Target: Transcriptional regulator, AsnC family, from Staphylothermus (the sequence may be one domain of it): MKEIIAFLRVEAGKENEILEKLSSLNEVKEACIVFGEYDIIAHFKIDIEEDLLPQATIIKAHRIISEKLHGIEGITDIVFLPVGESFIKRRGPVQVEIPVPINNPTD
Starting binder, a minibinder of 70 residues: MTLRERFQRQLAEQAQRFRELVRDFEEFERTPPEDKEAMEERLERQEEAMILRAENILELWRAIREEERA

This is the structural model for those sequences.
Amino acid sequence: MKEIIAFLRVEAGKENEILEKLSSLNEVKEACIVFGEYDIIAHFKIDIEEDLLPQATIIKAHRIISEKLHGIEGITDIVFLPVGESFIKRRGPVQVEIPVPINNPTD
Amino acid sequence: MTLRERFQRQLAEQAQRFRELVRDFEEFERTPPEDKEAMEERLERQEEAMILRAENILELWRAIREEERA
Repeated sequence: MKEIIAFLRVEAGKENEILEKLSSLNEVKEACIVFGEYDIIAHFKIDIEEDLLPQATIIKAHRIISEKLHGIEGITDIVFLPVGESFIKRRGPVQVEIPVPINNPTD
Repeated sequence: MTLRERFQRQLAEQAQRFRELVRDFEEFERTPPEDKEAMEERLERQEEAMILRAENILELWRAIREEERA
């Protein structure tokens, strides 16, 4: 089982639609709309077989995720963050929560 | 440099390193088995570096979230 965090950019106005589609995937443990340069953060758990090329684990995970996302229209960019198991276990899941709007410009 | 600027630069670097990994893996797939050993070592180092960078990116993201919640 491999864990991947992904940051996605999506077409404006499709954030909730794409979030719903992502959340319906068995491989997606969590997903959340965020504000900033990216629109959605998603936490994937992928079952990876090590029978052929263990040194290509990131590529295998990417191929699986890309296939699952292929039917979701409006994703314009994805950055994959493969994480080690000890990092996830020590820190728990990525904090995925509905963002509070960015406050006033006094900062 | 702000936390957001560091985060953006690290994400851009991650995306670039991933494109290189895909390219190098495609070359690896086309290489005869007897010539693959050194390529395996390079691919392994590339993957390790991407994992370390990913962990740093997530730490930056958490720090940005905490700063903006304050």
Every structure and outcome here is computed by a structure prediction model, and none has been checked at the bench.

Describe how the p.Arg4Ile mutant is predicted to bind the target compared with the baseline, meaning the best design so far, which here is the starting design. Position 4 lies near the start of the binder's helix 1.

Result: It is predicted to bind more weakly, so the starting design remains the baseline. Arg4 only grazes the target's Phe35 and Gly36, and Ile4 has no lasting contact at all. Leu11 gains a contact with the target's Phe7, but that does not rescue the prediction. Perhaps a greasy side chain with nothing to cover is a poor exchange for a charged one at this edge.

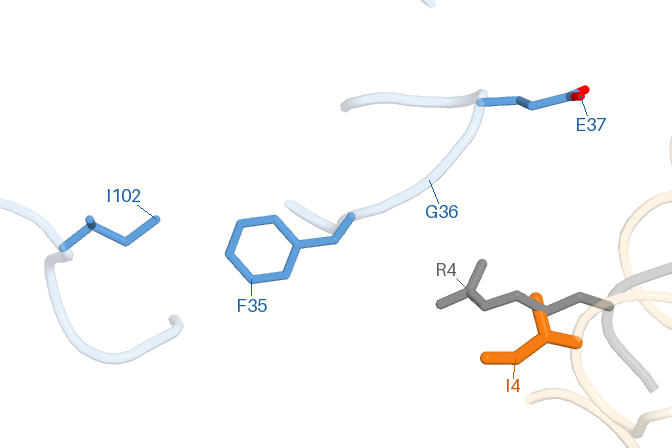
Close-up of p.Arg4Ile with the target's Phe35, Gly36, Glu37 and Ile102; the old side chain is gray, the new one orange and the target's residues blue. Each close-up shows one of several predicted models, with close polar atoms joined by dashes; the text goes by what most predictions agree on, which may be fewer bonds.

In what direction, if any, would p.Val22Ala on helix 1 and p.Glu59Lys on helix 2, made together, move predicted binding?

Result: No clear direction; the prediction stays about level, and the baseline is unchanged. Val22 and Ala22 both touch the target's Ile59 only lightly. At position 59 the chemistry reverses: Glu59 forms a salt bridge with the target's Arg91, while Lys59 finds no steady partner, as expected when two positive charges meet. That loss does not show in the outcome, so the salt bridge may count for little here, though the paired mutation could be masking an effect.

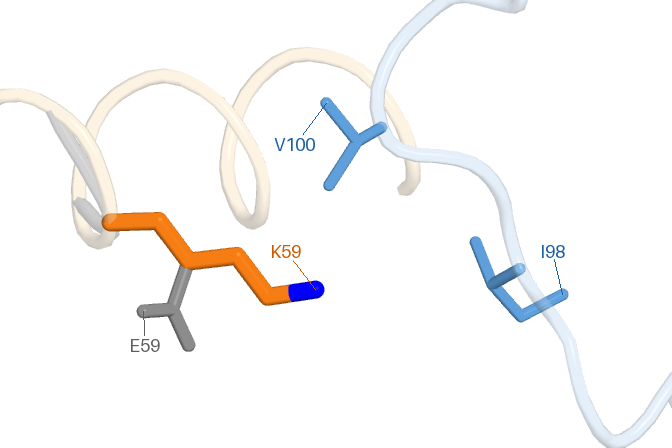
Close-up of p.Glu59Lys, with the old binder laid onto the new pose and the target's Ile98 and Val100 drawn.

Claim: the mutant carrying p.Leu11Met on helix 1 and p.Arg62Tyr on helix 2 is predicted to be a better binder than the baseline. Agree or disagree?

Result: Agree; it is predicted to bind far better, and both mutations enter the baseline. Leu11 rests on the target's Tyr38 and Val79; Met11 keeps both and adds Phe7 and Leu81. At position 62, Arg sits close to the target's Arg91, like charge beside like charge, whereas Tyr62 touches Arg91 without that clash. A longer, flexible side chain and a removed repulsion could both help, but the two mutations arrive together and the gain cannot be divided between them.

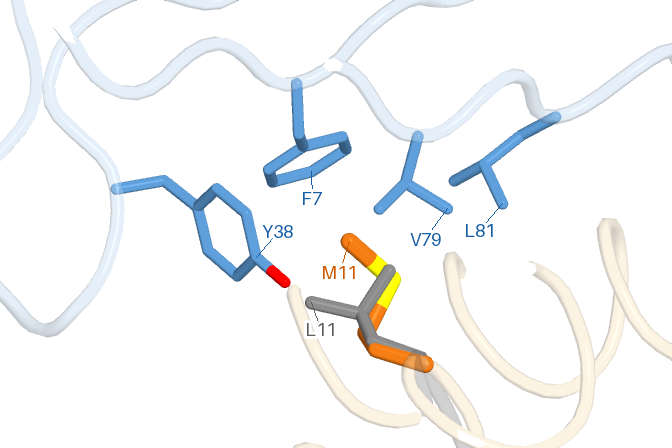
Close-up of p.Leu11Met with the target's Phe7, Tyr38, Val79 and Leu81.

Describe how the p.Tyr62Phe mutant is predicted to bind compared with the new baseline. The mutation removes only the hydroxyl group from the helix 2 side chain.

Result: It is predicted to bind about as well, and Tyr62 stays. Both rings lie against the target's Arg91, and Arg65 of the binder gains a salt bridge with the target's Glu97. The likely reading is that the ring makes the contact and the hydroxyl adds little.

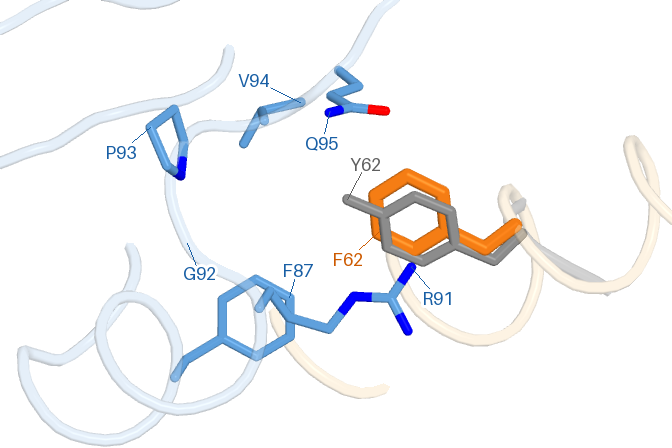
Close-up of p.Tyr62Phe with the target's Phe87, Arg91, Gly92, Pro93, Val94 and Gln95.

In what direction, if any, would p.Leu43Ala and p.Glu44Lys, neighbors on helix 2, move predicted binding?

Result: Downward; the mutant is predicted to bind worse and is dropped. Ala43 still reaches the target's Gln55, as Leu43 does, but with a much smaller side chain. Glu44 brushes Gln55, and Lys44 loses even that. Nearby, Glu47 gives up its hydrogen bonds to Thr57 and to the backbone of Ile58. The lost bulk at 43 may matter, but neither mutation is tested alone.

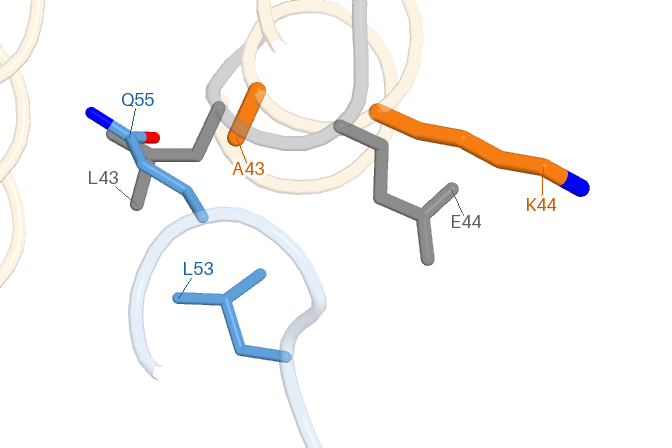
Close-up of p.Leu43Ala and p.Glu44Lys with the target's Leu53 and Gln55.

Claim: the p.Leu21Phe mutant, changed midway along helix 1, is predicted to be a better binder than the baseline. Agree or disagree?

Result: Agree; it is predicted to bind better, and Phe21 joins the baseline. Leu21 covers the target's Ile58 and Ile59, and Phe21 covers both and extends to Gln55. A few contacts elsewhere are lost, including Met11 with Leu81. The larger aromatic side chain probably fills this greasy patch more fully.

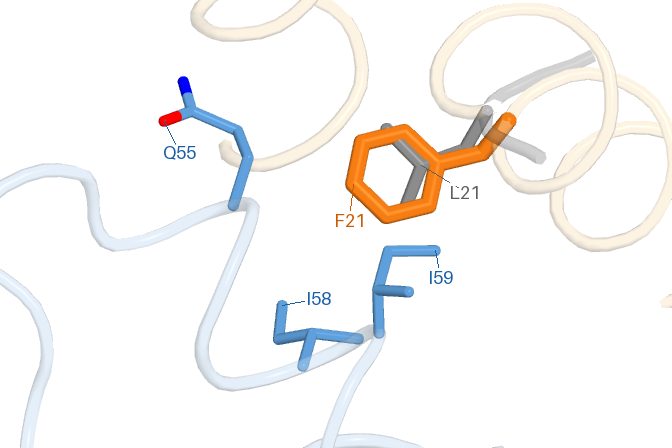
Close-up of p.Leu21Phe with the target's Gln55, Ile58 and Ile59.

Describe how the mutant with p.Glu47Ser and p.Ile51Thr, one turn apart on helix 2, is predicted to bind compared with the baseline.

Result: It is predicted to bind better, and both mutations are carried forward. Ser47 keeps Glu47's contact with the target's Gln55 but gives up Ile58. Ile51 only skims Pro82 and Gly84, while Thr51 settles against Val83. Glu55 also gains Val83, and Glu40 gains Leu53. Smaller side chains may let the helix sit more comfortably here, though the pair cannot be separated.

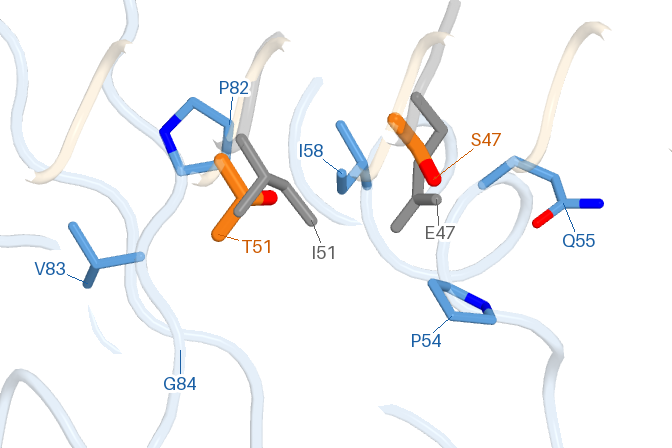
Close-up of p.Glu47Ser and p.Ile51Thr with the target's Pro54, Gln55, Ile58, Pro82, Val83 and Gly84.

In what direction, if any, would p.Leu43Tyr and p.Glu55Tyr, both on helix 2, move predicted binding?

Result: Downward; the prediction is worse, and the baseline keeps Leu43 and Glu55. The listed contacts hardly explain this. Tyr43 still touches the target's Gln55, and Tyr55 still meets Val83 and Phe87 and hydrogen-bonds to the backbone of Gly84, just as Glu55 does. The added bulk may carry a cost that the contacts do not reveal.

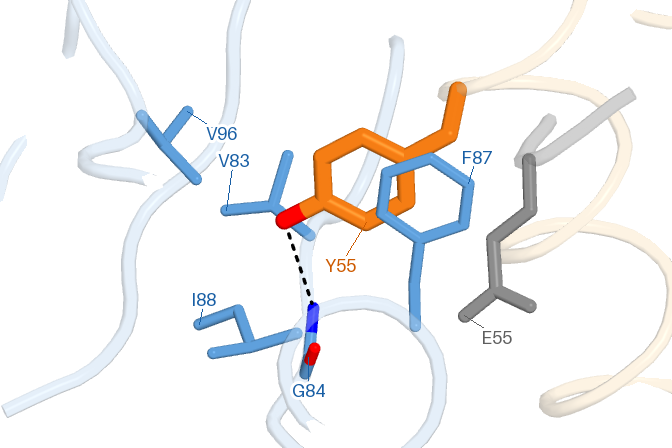
Close-up of p.Glu55Tyr with the target's Val83, Gly84, Phe87, Ile88 and Val96.

Claim: the p.Phe7Glu mutant, which puts a negative charge in place of a ring on helix 1, is predicted to be a better binder than the baseline. Agree or disagree?

Result: Disagree; it is predicted to be about equal, and the binder's Phe7 stays. That ring touches the target's own Phe7 and Tyr38, and Glu7 makes no steady contact. Since losing both contacts leaves the prediction level, this ring probably contributes little.

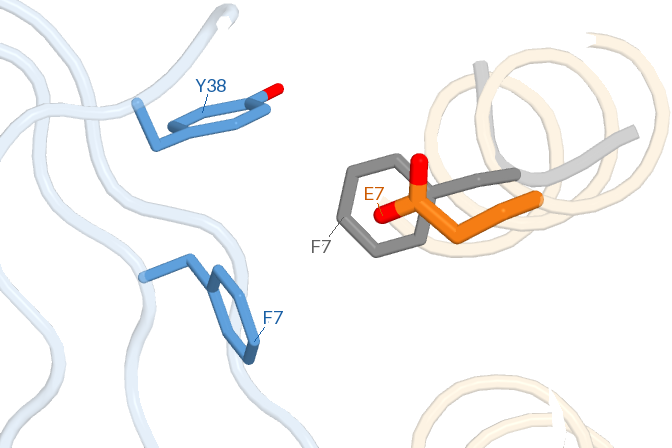
Close-up of p.Phe7Glu with the target's Phe7 and Tyr38.

Describe how the p.Glu40Gly mutant, altered in helix 2, is predicted to bind compared with the baseline.

Result: It is predicted to bind about equally well, and the baseline stands. Glu40 touches the target's Leu53, and its backbone hydrogen-bonds to Gln55. Gly40 has no side chain to reach Leu53 but keeps the backbone bond, which may be the part that matters.

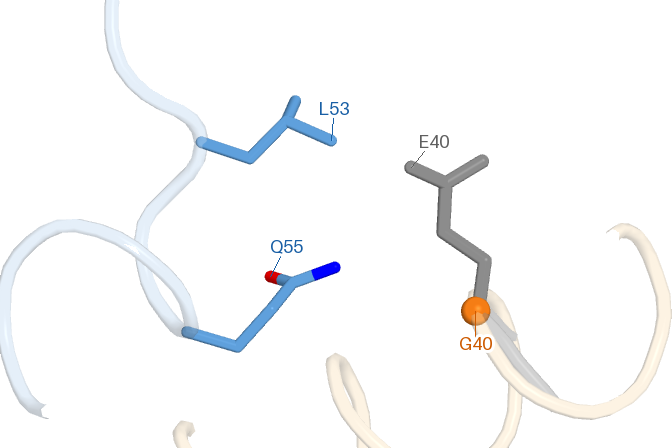
Close-up of p.Glu40Gly with the target's Leu53 and Gln55.

In what direction, if any, would p.Gln14Arg, on the face of helix 1 that meets the target's strands, move predicted binding?

Result: Downward; the mutant is predicted to bind worse, and Gln14 is kept. Gln14 lies against the target's Val79 and Leu81 and hydrogen-bonds to the backbone of Phe80. Arg14 retains that bond and Leu81 but loses Val79, and Phe18 loses Pro82. A longer, charged side chain is probably less at home among these hydrophobic neighbors.

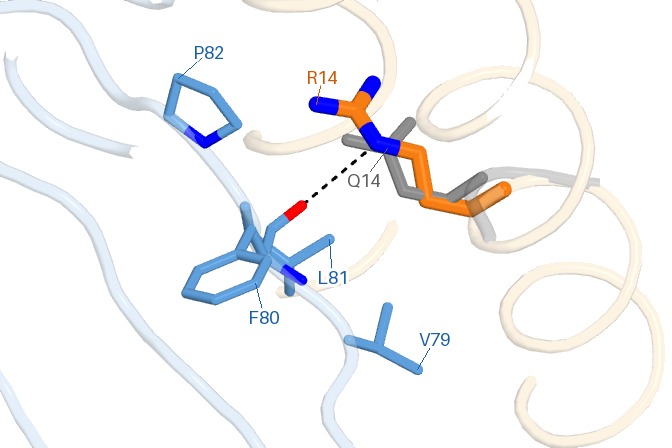
Close-up of p.Gln14Arg with the target's Val79, Phe80, Leu81 and Pro82.

Claim: the mutant with p.Phe18Leu and p.Phe25Leu, two rings on helix 1 replaced at once, is predicted to be a better binder than the baseline. Agree or disagree?

Result: Disagree; it is predicted to bind far worse, and both Phe residues remain. Phe18 spans the target's Ile58, His62, Phe80 and Pro82, while Leu18 holds only His62 and Phe80. Phe25 covers Gln55, Ala56 and Ile59, while Leu25 holds only Ile59. Leu is smaller and has no ring, which likely leaves part of the surface uncovered; the share owed to each position is unknown.

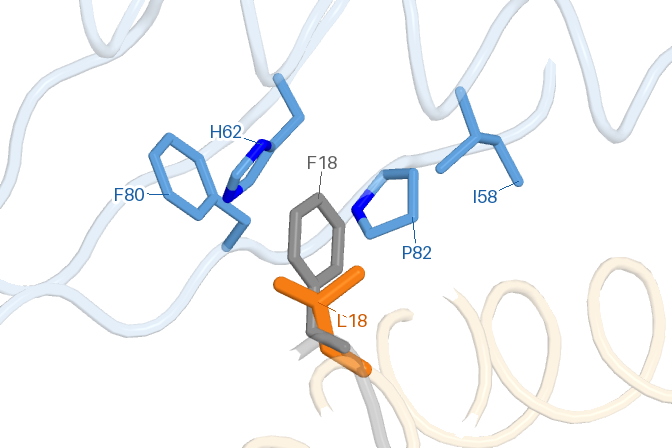
Close-up of p.Phe18Leu with the target's Ile58, His62, Phe80 and Pro82.

Describe how the mutant with p.Phe25Tyr on helix 1 and p.Glu55Asp on helix 2 is predicted to bind compared with the baseline.

Result: It is predicted to bind about the same, so nothing changes in the baseline. Tyr25 touches the same Gln55, Ala56 and Ile59 as Phe25, so an aromatic ring seems to suffice with or without a hydroxyl. Asp55, shorter by one carbon, lets go of Val83 but keeps Phe87 and the hydrogen bond to the backbone of Gly84.

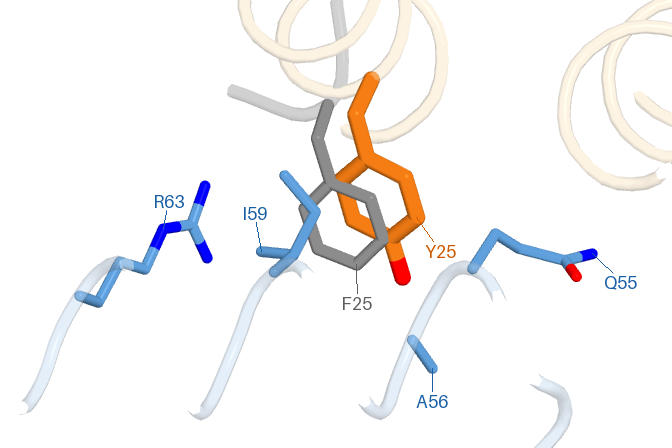
Close-up of p.Phe25Tyr with the target's Gln55, Ala56, Ile59 and Arg63.

In what direction, if any, would p.Ser47Gln and p.Tyr62Arg, both on helix 2, move predicted binding?

Result: No clear direction; the prediction is about level, and the baseline keeps Ser47 and Tyr62. Gln47 reaches further than Ser47, adding the target's Pro54 and Ile58 to Gln55. Arg62 loses Tyr62's contact with Arg91, as like charges would suggest. One change may offset the other, or neither may weigh much.

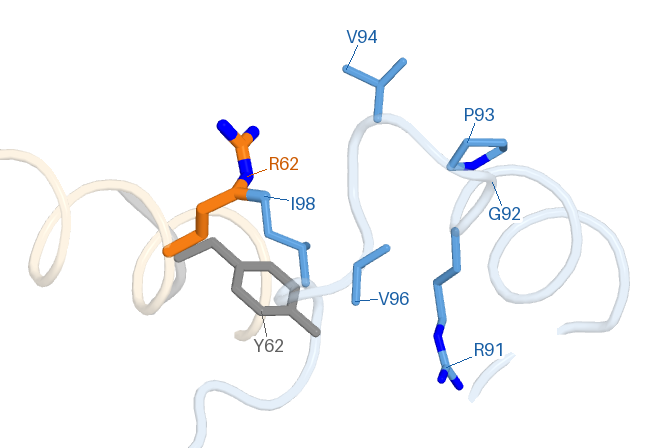
Close-up of p.Tyr62Arg with the target's Arg91, Gly92, Pro93, Val94, Val96 and Ile98.

Claim: the mutant with p.Phe18Met on helix 1 and p.Glu59Gln on helix 2 is predicted to be a better binder than the baseline. Agree or disagree?

Result: Disagree; it is predicted to be about equal, and the baseline holds. Met18 loses the target's Ile58 but keeps His62, Phe80 and Pro82, so a long, flexible hydrophobic side chain may stand in for the ring. Gln59 carries no charge, so the salt bridge to Arg91 disappears, again without a visible penalty.

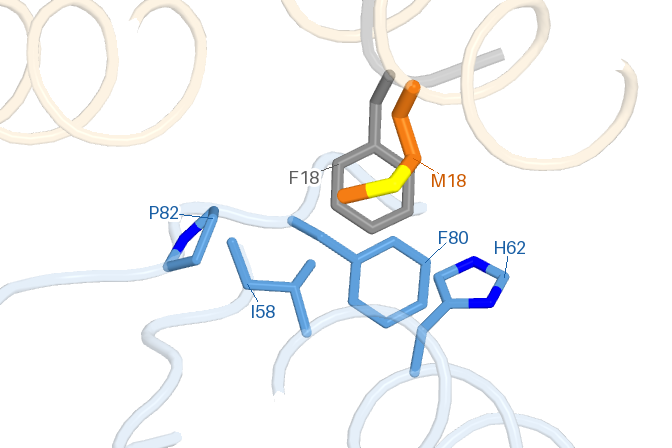
Close-up of p.Phe18Met with the target's Ile58, His62, Phe80 and Pro82.

Describe how the p.Gln8Met mutant, changed near the start of helix 1, is predicted to bind compared with the baseline.

Result: It is predicted to bind about as well, and Gln8 stays. Gln8 barely meets the target's Glu37, whereas Met8 rests on Glu37 and Tyr38. The extra contact brings no predicted gain, perhaps because a hydrophobic side chain gets little from a charged neighbor.

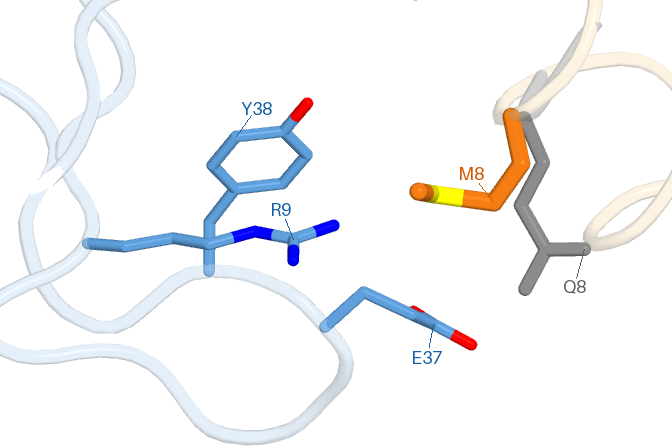
Close-up of p.Gln8Met with the target's Arg9, Glu37 and Tyr38.

The best design overall is therefore the baseline carrying p.Leu11Met, p.Leu21Phe, p.Glu47Ser, p.Ile51Thr and p.Arg62Tyr, and it is predicted to bind far better than the starting design.
Final binder: MTLRERFQRQMAEQAQRFREFVRDFEEFERTPPEDKEAMEERLERQSEAMTLRAENILELWYAIREEERA

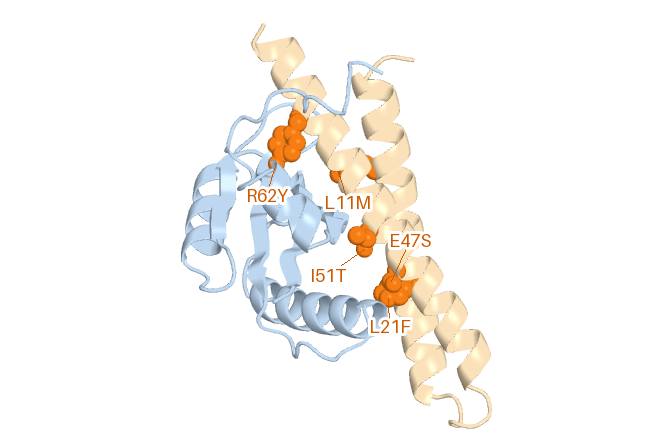
The whole final complex, with the target pale blue, the binder pale orange and the side chains that differ from the start shown as orange spheres.

What does this target want from a binder? The predictions favor a hydrophobic face on helix 1, set against the target's Ile58, Ile59, Phe80 and Pro82. Position 21 gains from Phe over Leu. Position 25 appears to want a ring, Phe or Tyr, and position 18 tolerates Phe or Met; Leu at both together is the costliest change seen. Position 11 suits Met, though its gain is shared with position 62. Position 14 favors Gln, uncharged yet able to hydrogen-bond to the backbone of Phe80, over Arg.

On helix 2, Leu43 is best left alone, since both Ala and Tyr coincide with losses, each alongside a second mutation. Ser47 and Thr51 do well as a pair, and Gln at 47 appears tolerable. An acidic residue at 55, Glu or Asp, keeps the bond to Gly84's backbone. An aromatic at 62 sits well against Arg91, but Arg there later costs nothing visible, so that preference is uncertain. Positions 7, 8, 40 and 59 look permissive. The predictions advise against trimming the rings at 18 and 25 together, placing Arg at 14 or Ile at 4, and assuming that every added contact or salt bridge brings tighter binding.